# Designing a minibinder for cytochrome c oxidase subunit 5A

The target is mitochondrial cytochrome c oxidase subunit 5A from a chordate, possibly a single domain of it.

Target sequence: MNLYHEDSVPEPIIVQAALYACRRINNLPLAMRVLEMVKTKCDDRQDIYDYIVQELKPTLDDLGLKTVEEYGLEQVLD

Starting binder sequence: SKYEKQLAKFIKDFIDLVFDQIKEKVKKKSSKKSKKLEKKLKKLKKKFDKAFDNFKKTGDPDSLIDVQAKFDDILTFLGDNPDAQELLNN

Co-folded model of the target and the binder:
């Protein structure tokens, strides 16, 4: 079994830990780069990425962060 | 387990992302202080990479705990060191 051959999509709880690590080192812009990395791992599967972001919503709110898509939606609705 | 492999791989990817950021900040700042700070961080990264490689070879839970401990060491240094905080945030 090839342990590191797959670039699999991480479970939301793993991503949550990295987002809180960004807060722990006091660098929240890095959290947005983490989300971009997750999106890249999702490839063209927008539904998987949307699911992960949905599961991370409480974490993102706690950190005061929004996704790029979320910022775009606010502009349209305003 | 599959979860443990996912966790270790993601921690590795996150640490590589952090060090890419540090490298860019050191290039921009181009000071002796930032380069000395980078050298200290590279020593911690080397210990992390050794722990990661060991987990990759063994796959056992104690090796994963060591990966997490070395990850924690890097986060603690970055979070508690005023020079590291200034580098990352400026």
């Amino acid at each position: 079994m090839n342990l590191y051959h797959e670039d699999s999509v991480p479970e939301p709880i793993i991503v949550q830990a990295a987002l809180y690590a960004c807060r722990r080192i006091n660098n929240l812009p890095l959290a947005m780069r983490v989300l971009e990395m997750v999106k890249t791992k999702c490839d063209d599967r927008q539904d998987i990425y949307d699911y992960i972001v949905q599961e991370l919503k409480p974490t993102l709110d706690d950190l005061g962060l929004k996704t790029v898509e979320e910022y775009g939606l606010e502009q349209v609705l305003d | 387990s599959k979860y443990e492999k996912q966790l270790a791989k993601f921690i590795k990817d996150f640490i590589d992302l952090v060090f890419d950021q540090i490298k860019e900040k050191v290039k921009k700042k181009s000071s002796k202080k930032s380069k000395k700070l980078e050298k200290k961080l590279k020593k911690l990264k080397k210990k992390f990479d050794k722990a990661f490689d060991n987990f990759k070879k063994t796959g056992d839970p104690d090796s994963l705990i060591d990966v997490q401990a070395k990850f924690d060491d890097i986060l603690t240094f970055l979070g508690d060191n005023p020079d590291a905080q200034e580098l990352l945030n400026n």

Every structure and every verdict on binding here is computed, not measured.

## Step 1

What happens when the binder changes Gln6 to Ala and Asn89 to Ser?

Result: The pair comes out behind the starting design in the prediction. In helix 1, Gln6 brushes target Val9, Pro10, Glu11 and Ile14, while Ala6 reaches only Ile14. In helix 4, Ser89 loses the hydrogen bond from Asn89 to the backbone of target Asn26. Either loss could matter.

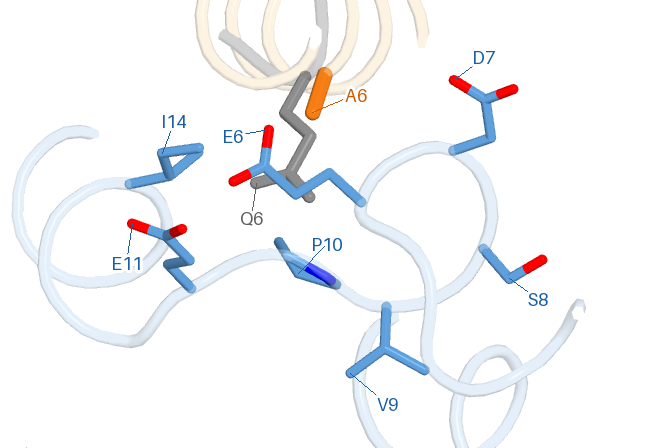
Gln6 to Ala near target Glu11 and Ile14, with the old side chain gray, the new one orange and target residues blue. In every panel, a dashed line is a polar contact in that particular model; some don't hold up in repeat predictions, and the text doesn't count them.

## Step 2

How does the starting binder fare with Lys5 to Glu and Asp72 to Gly?

Result: It is predicted to bind more weakly. Position 5 has no lasting target contact either way, but Gly72 gives up helix 3's salt bridge to target Arg24. Glycine may also loosen the helix, so the lost bridge need not be the cause.

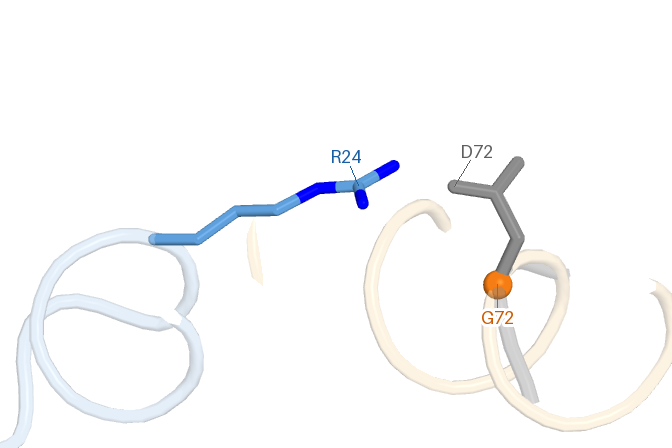
Asp72 to Gly beside target Arg24.

## Step 3

What follows from combining Gln6 to His, Phe10 to Val, Leu17 to Trp and Asn89 to His in the binder?

Result: The calculation strongly disfavors the combination and cannot place it reliably. Beforehand, Phe10 lies against target Pro10, Ile14, Val15, Ala18, Met37, Val38 and Lys41, and Leu17 against target Leu30, Arg33 and Val34. Valine may underfill the first site and tryptophan crowd the second, though no change is isolated.

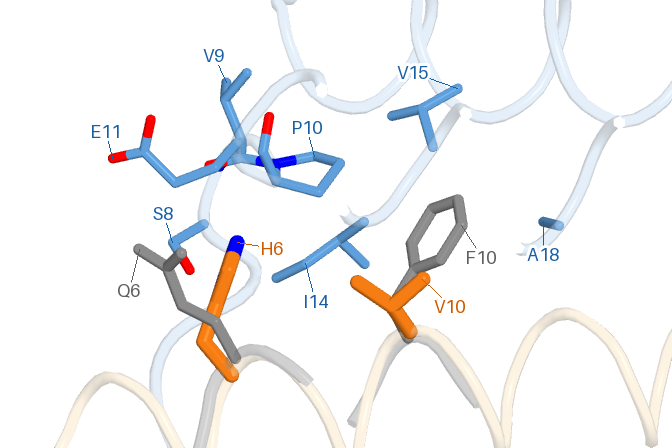
Phe10 to Val and Gln6 to His, overlaid on the earlier pose, near target Pro10, Ile14 and Val15.

## Step 4

What does Gly79 to Ile do in the binder's helix 3?

Result: It is expected to hurt, so the starting design remains the running best. Isoleucine rests on target Arg24 and Ile25, which glycine only skims. However, binder Leu75 loses contact with both, and binder Thr76 loses its hydrogen bond to Arg24. The branched side chain seems to displace its neighbors, outweighing new helix 1 contacts with target Asp7 and Lys41.

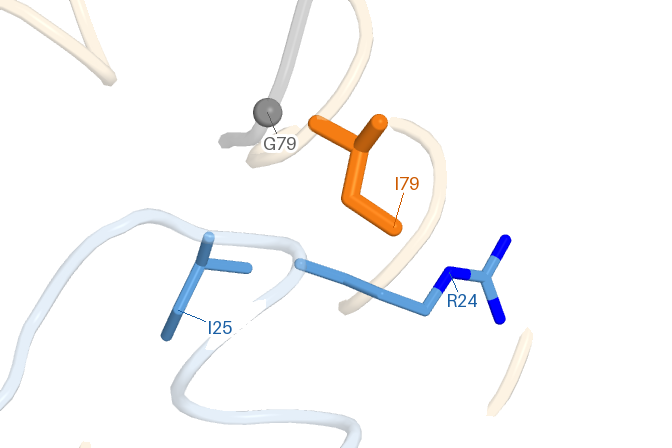
Gly79 to Ile beside target Arg24 and Ile25.

## Step 5

How does the binder respond to Gln6 to Ser with Phe71 to Trp?

Result: This version is predicted to bind more tightly and becomes the running best. Ser6 replaces glancing contacts with a hydrogen bond to target Glu11. Phe71 only grazes target Ala21, whereas the larger Trp71 settles against target Ala17, whose small side chain plausibly leaves room for a broad ring. Binder Lys2 also gains a salt bridge to target Asp7. The two changes share the credit.

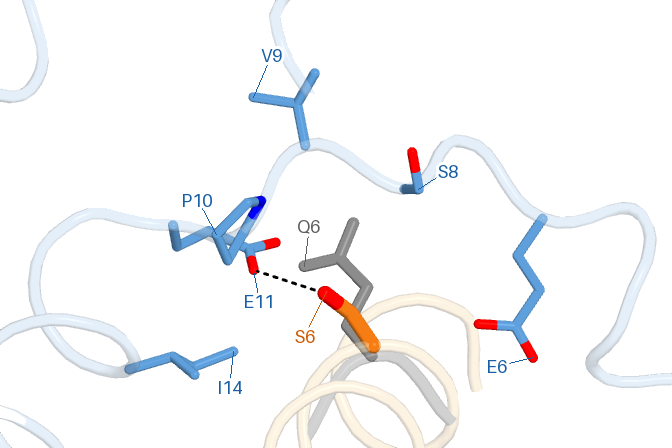
Gln6 to Ser near target Pro10, Glu11 and Ile14.

## Step 6

Where do Ser6 to Ala, Glu38 to Leu, Trp71 to Phe and Asp72 to Ala leave the binder?

Result: It comes out far behind in the prediction, with no dependable placement. The changes replace the side chains that meet target Glu11 (Ser6), Ala17 (Trp71) and Arg24 (Asp72), while Glu38 has no stable target contact. Disturbing several contacts together may explain the drop.

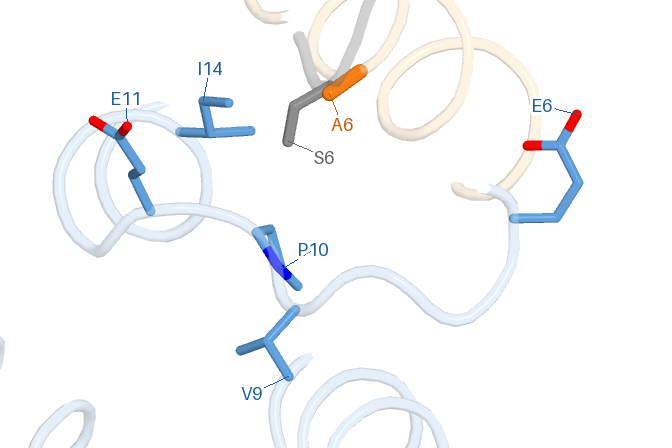
Ser6 to Ala near target Glu11 and Ile14.

## Step 7

What is the effect of Lys2 to Pro and Leu17 to Asp in the binder's helix 1?

Result: Much weaker binding is predicted. Pro2 loses the salt bridge to target Asp7. Asp17 forms one with target Arg33 but gives up leucine's packing against target Leu30 and Arg33, and binder Phe14 and Leu75 also lose some contact. A charge probably suits this greasy patch poorly even when paired, although proline may contribute.

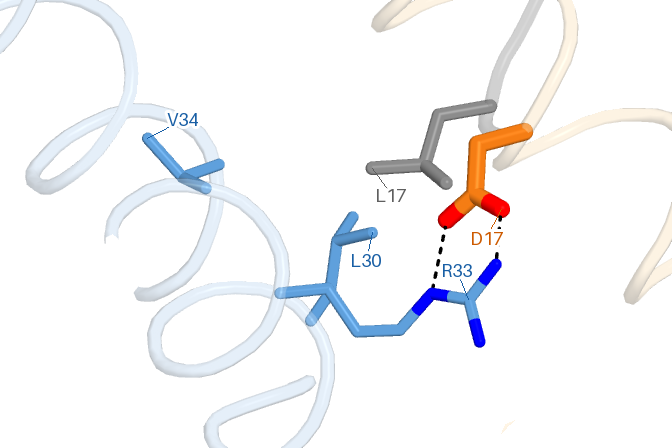
Leu17 to Asp among target Leu30, Arg33 and Val34.

## Step 8

How does a binder with Ser6 to Arg, Phe10 to Ile, Asp13 to Tyr and Asp72 to Glu compare?

Result: It is heavily disfavored by the calculation. No trustworthy structure emerges, so only the old contacts offer clues. The changes remove the ring at position 10, the serine bonded to target Glu11 and the Asp13 salt bridge to target Lys41, any of which could matter.

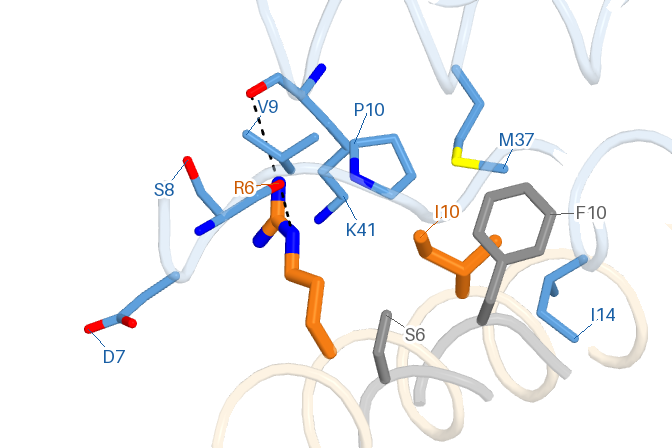
Phe10 to Ile and Ser6 to Arg near target Pro10, Ile14, Met37 and Lys41.

## Step 9

What if the binder takes Leu17 to Pro, Phe52 to Leu, Lys56 to Arg and Leu88 to Gln?

Result: The set is expected to hurt badly, and its position on the target is uncertain. Of the original residues, only Leu17 sits firmly on the target, at Leu30 and Arg33. Proline there may both remove that packing and kink helix 1, though the other changes could affect the fold.

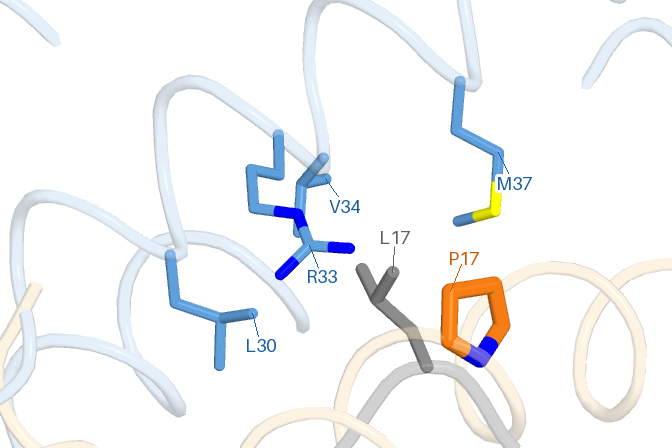
Leu17 to Pro, overlaid on the earlier pose, near target Leu30, Arg33 and Val34.

## Step 10

What comes of Gln21 to Met in the binder's helix 1?

Result: The change comes out ahead in the prediction and joins the running best. Glutamine only skirts target Asn27, Leu30 and Arg33, while methionine lies against Leu30. Its flexible, nonpolar chain probably extends the hydrophobic face beyond binder Leu17. The gain comes despite losing the salt bridge from binder Lys2 to target Asp7.

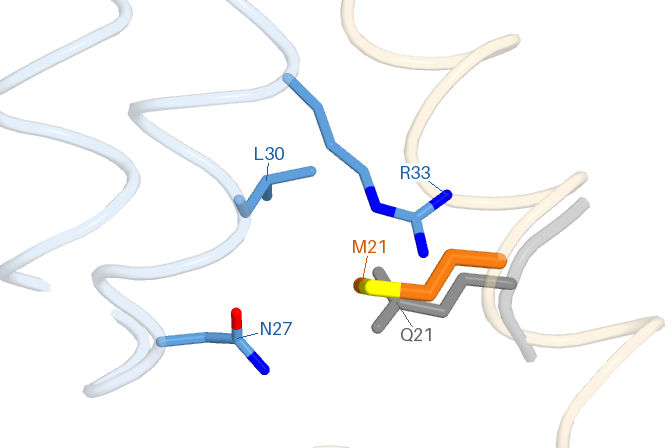
Gln21 to Met near target Asn27, Leu30 and Arg33.

## Step 11

How does the binder fare with Phe10 to Glu alone?

Result: It is predicted to bind far more weakly, and no reliable arrangement is found. The phenyl ring fills a largely nonpolar pocket that includes target Ile14, Val15, Met37 and Val38. Burying a carboxylate there is probably costly, even with target Lys41 nearby.

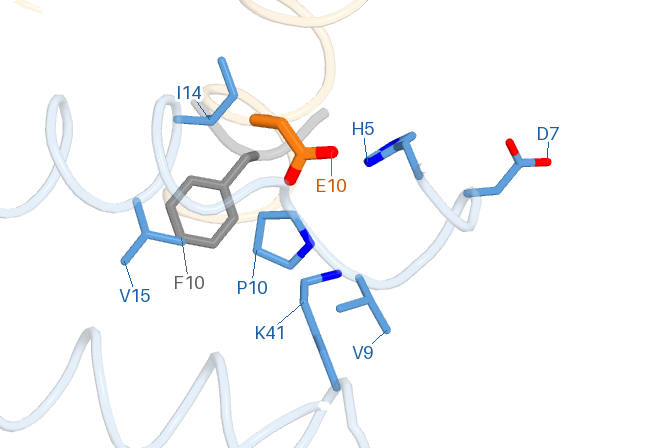
Phe10 to Glu near target Pro10, Ile14, Val15 and Lys41.

## Step 12

What does Ser6 to Tyr do to the running best?

Result: The calculation disfavors it. Ser6 now makes only light contact around target Glu11, whereas tyrosine leans on target Asp7 and hydrogen-bonds to it. Meanwhile, binder Trp71 loses its contact with target Ala17, suggesting that the added bulk shifts the binder.

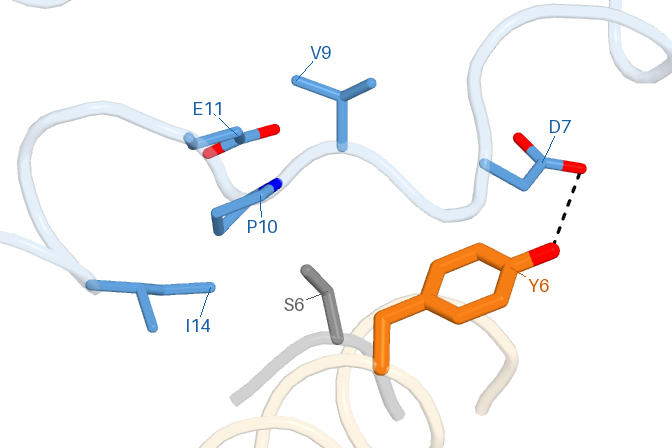
Ser6 to Tyr near target Asp7 and Glu11.

## Step 13

What happens when the binder's only change is Asp72 to Ala?

Result: The prediction is about level, and Asp72 stays. Target Arg24 loses its salt bridge to position 72 and its contacts with binder Leu75 and Thr76, but pairs with binder Asp80 instead. That exchange may compensate, so losing the Asp72 bridge is unlikely by itself to explain steps 2 and 6.

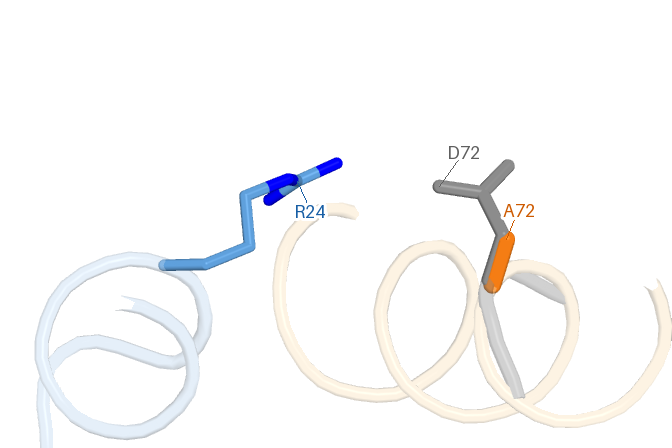
Asp72 to Ala beside target Arg24.

## Step 14

How do Asp13 to Glu, Leu17 to Arg, Asp72 to Ala and Ile74 to Val affect the binder?

Result: Together they fall far behind in the prediction. Glu13 keeps the salt bridge to target Lys41 but loses its packing, Ala72 hardly reaches target Arg24, and position 74 stays off the interface. Arg17 leaves target Leu30, Arg33 and Val34 for Met37. Repulsion from Arg33 and lost nonpolar contact are plausible causes, though the arginine is not tested alone.

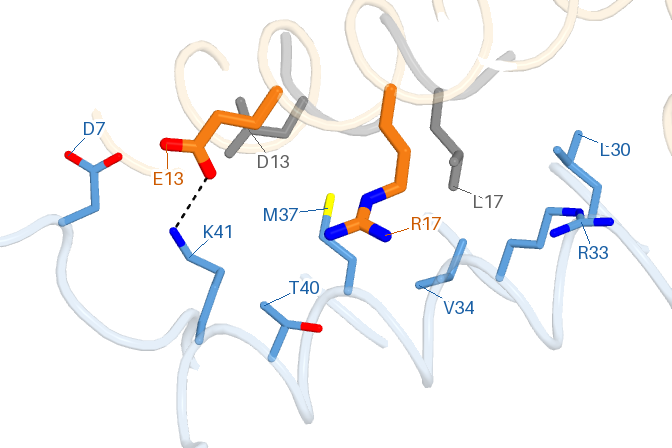
Leu17 to Arg and Asp13 to Glu near target Leu30, Arg33, Met37 and Lys41.

## Step 15

What follows from Leu7 to Asn, Ser63 to Asp, Leu75 to Val and Asn89 to Ser in the binder?

Result: The calculation favors the set, and all four enter the running best. Asn7 keeps leucine's contact with target Ile14 and adds hydrogen bonds to the backbone and side chain of target Glu11. Val75 holds target Ala21 and Arg24 but releases Ile25, Ser89 loses the bond to target Asn26, and Asp63 makes no lasting contact.

Elsewhere, binder Ser6, Trp71 and Asp80 gain contacts with target Ser8, Ala18 and Arg24 respectively, while binder Tyr3 and Phe10 lose some. The new polar bonds may outweigh the losses, but no single change can be credited.

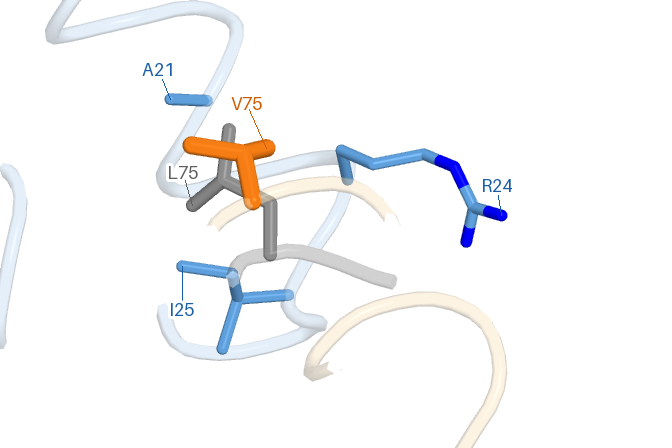
Leu75 to Val near target Ala21, Arg24 and Ile25.

## Step 16

How does the binder respond to Lys2 to Asp and Val18 to Leu?

Result: Predicted binding is essentially unchanged, and neither change is kept. Asp2 has less contact with target His5 than lysine does, and Leu18, like valine, only grazes the target near Leu30. Binder Phe10 regains target Ile14 and Ala18. Both changed positions appear peripheral.

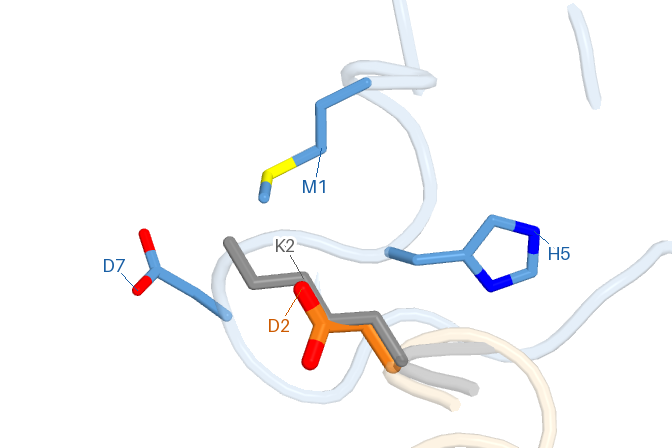
Lys2 to Asp near target His5 and Asp7.

## Step 17

What do Tyr3 to Ile and Phe14 to Tyr do in the binder?

Result: They come out roughly even in the prediction and are not carried forward. Ile3 meets target Glu11 as tyrosine does. Tyr14 keeps target Ala18, Cys22 and Val34 but loses Ala21 and Leu30, perhaps offset by binder Phe10 regaining target Ile14 and Ala18.

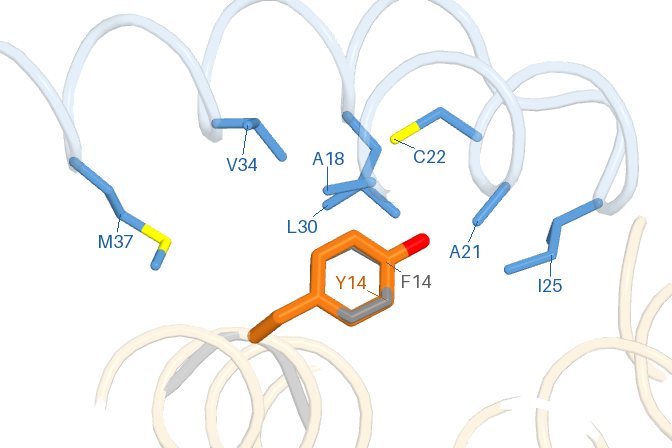
Phe14 to Tyr among target Ala18, Ala21, Cys22, Leu30 and Val34.

## Step 18

What is the effect of Gly79 to Asn on the binder?

Result: The calculation shows no clear preference, so Gly79 stays. Asparagine rests against target Arg24 in place of glycine's backbone hydrogen bond, and the arginine switches its salt bridge from binder Asp80 to Asp72. Binder Phe10 gains some contact and Phe14 loses some. These exchanges seem to cancel.

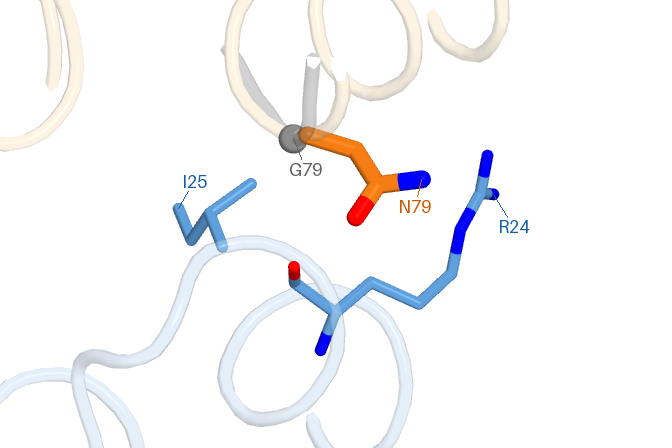
Gly79 to Asn beside target Arg24 and Ile25.

## The overall best design

The design from step 15 is predicted to bind far more tightly than the start. It carries Gln6 to Ser, Leu7 to Asn, Gln21 to Met, Ser63 to Asp, Phe71 to Trp, Leu75 to Val and Asn89 to Ser, and its interface is modelled with confidence.

Final binder sequence: SKYEKSNAKFIKDFIDLVFDMIKEKVKKKSSKKSKKLEKKLKKLKKKFDKAFDNFKKTGDPDDLIDVQAKWDDIVTFLGDNPDAQELLSN

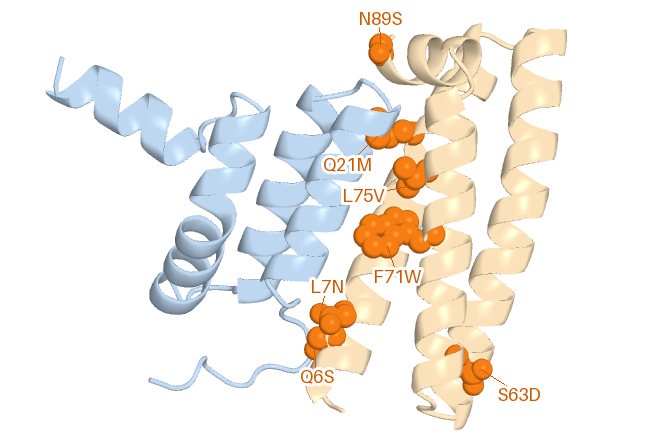
The final complex, with the target pale blue, the binder pale orange and side chains that differ from the start as orange spheres.

## What this target wants from a binder

The predictions favor a nonpolar stripe along binder helix 1. Phe10 sits against target Pro10, Val15, Val34, Met37 and Val38, an aromatic ring at 14 covers target Ala18 and Cys22, and Leu17 meets target Leu30 and Arg33. Methionine is preferred to glutamine at 21. Compact polar residues flank the stripe: Ser6 bonds to the backbone of target Glu6 through Ser8, Asn7 bonds to target Glu11, and Asp13 pairs with target Lys41.

On helix 3, the favored design puts Trp71 over target Ala17 and Ala18, Val75 against target Ala21 and Arg24, and Leu78 on target Ile25. An aspartate at either 72 or 80 can pair with that arginine. The gains involving binder positions 6, 7, 71 and 75 come only from combined changes.

The calculation disfavors glutamate at binder position 10 strongly, and every combination that replaces Phe10 or Leu17 falls far behind. It also disfavors tyrosine at 6 and isoleucine at 79, where new local contacts come at the expense of existing ones.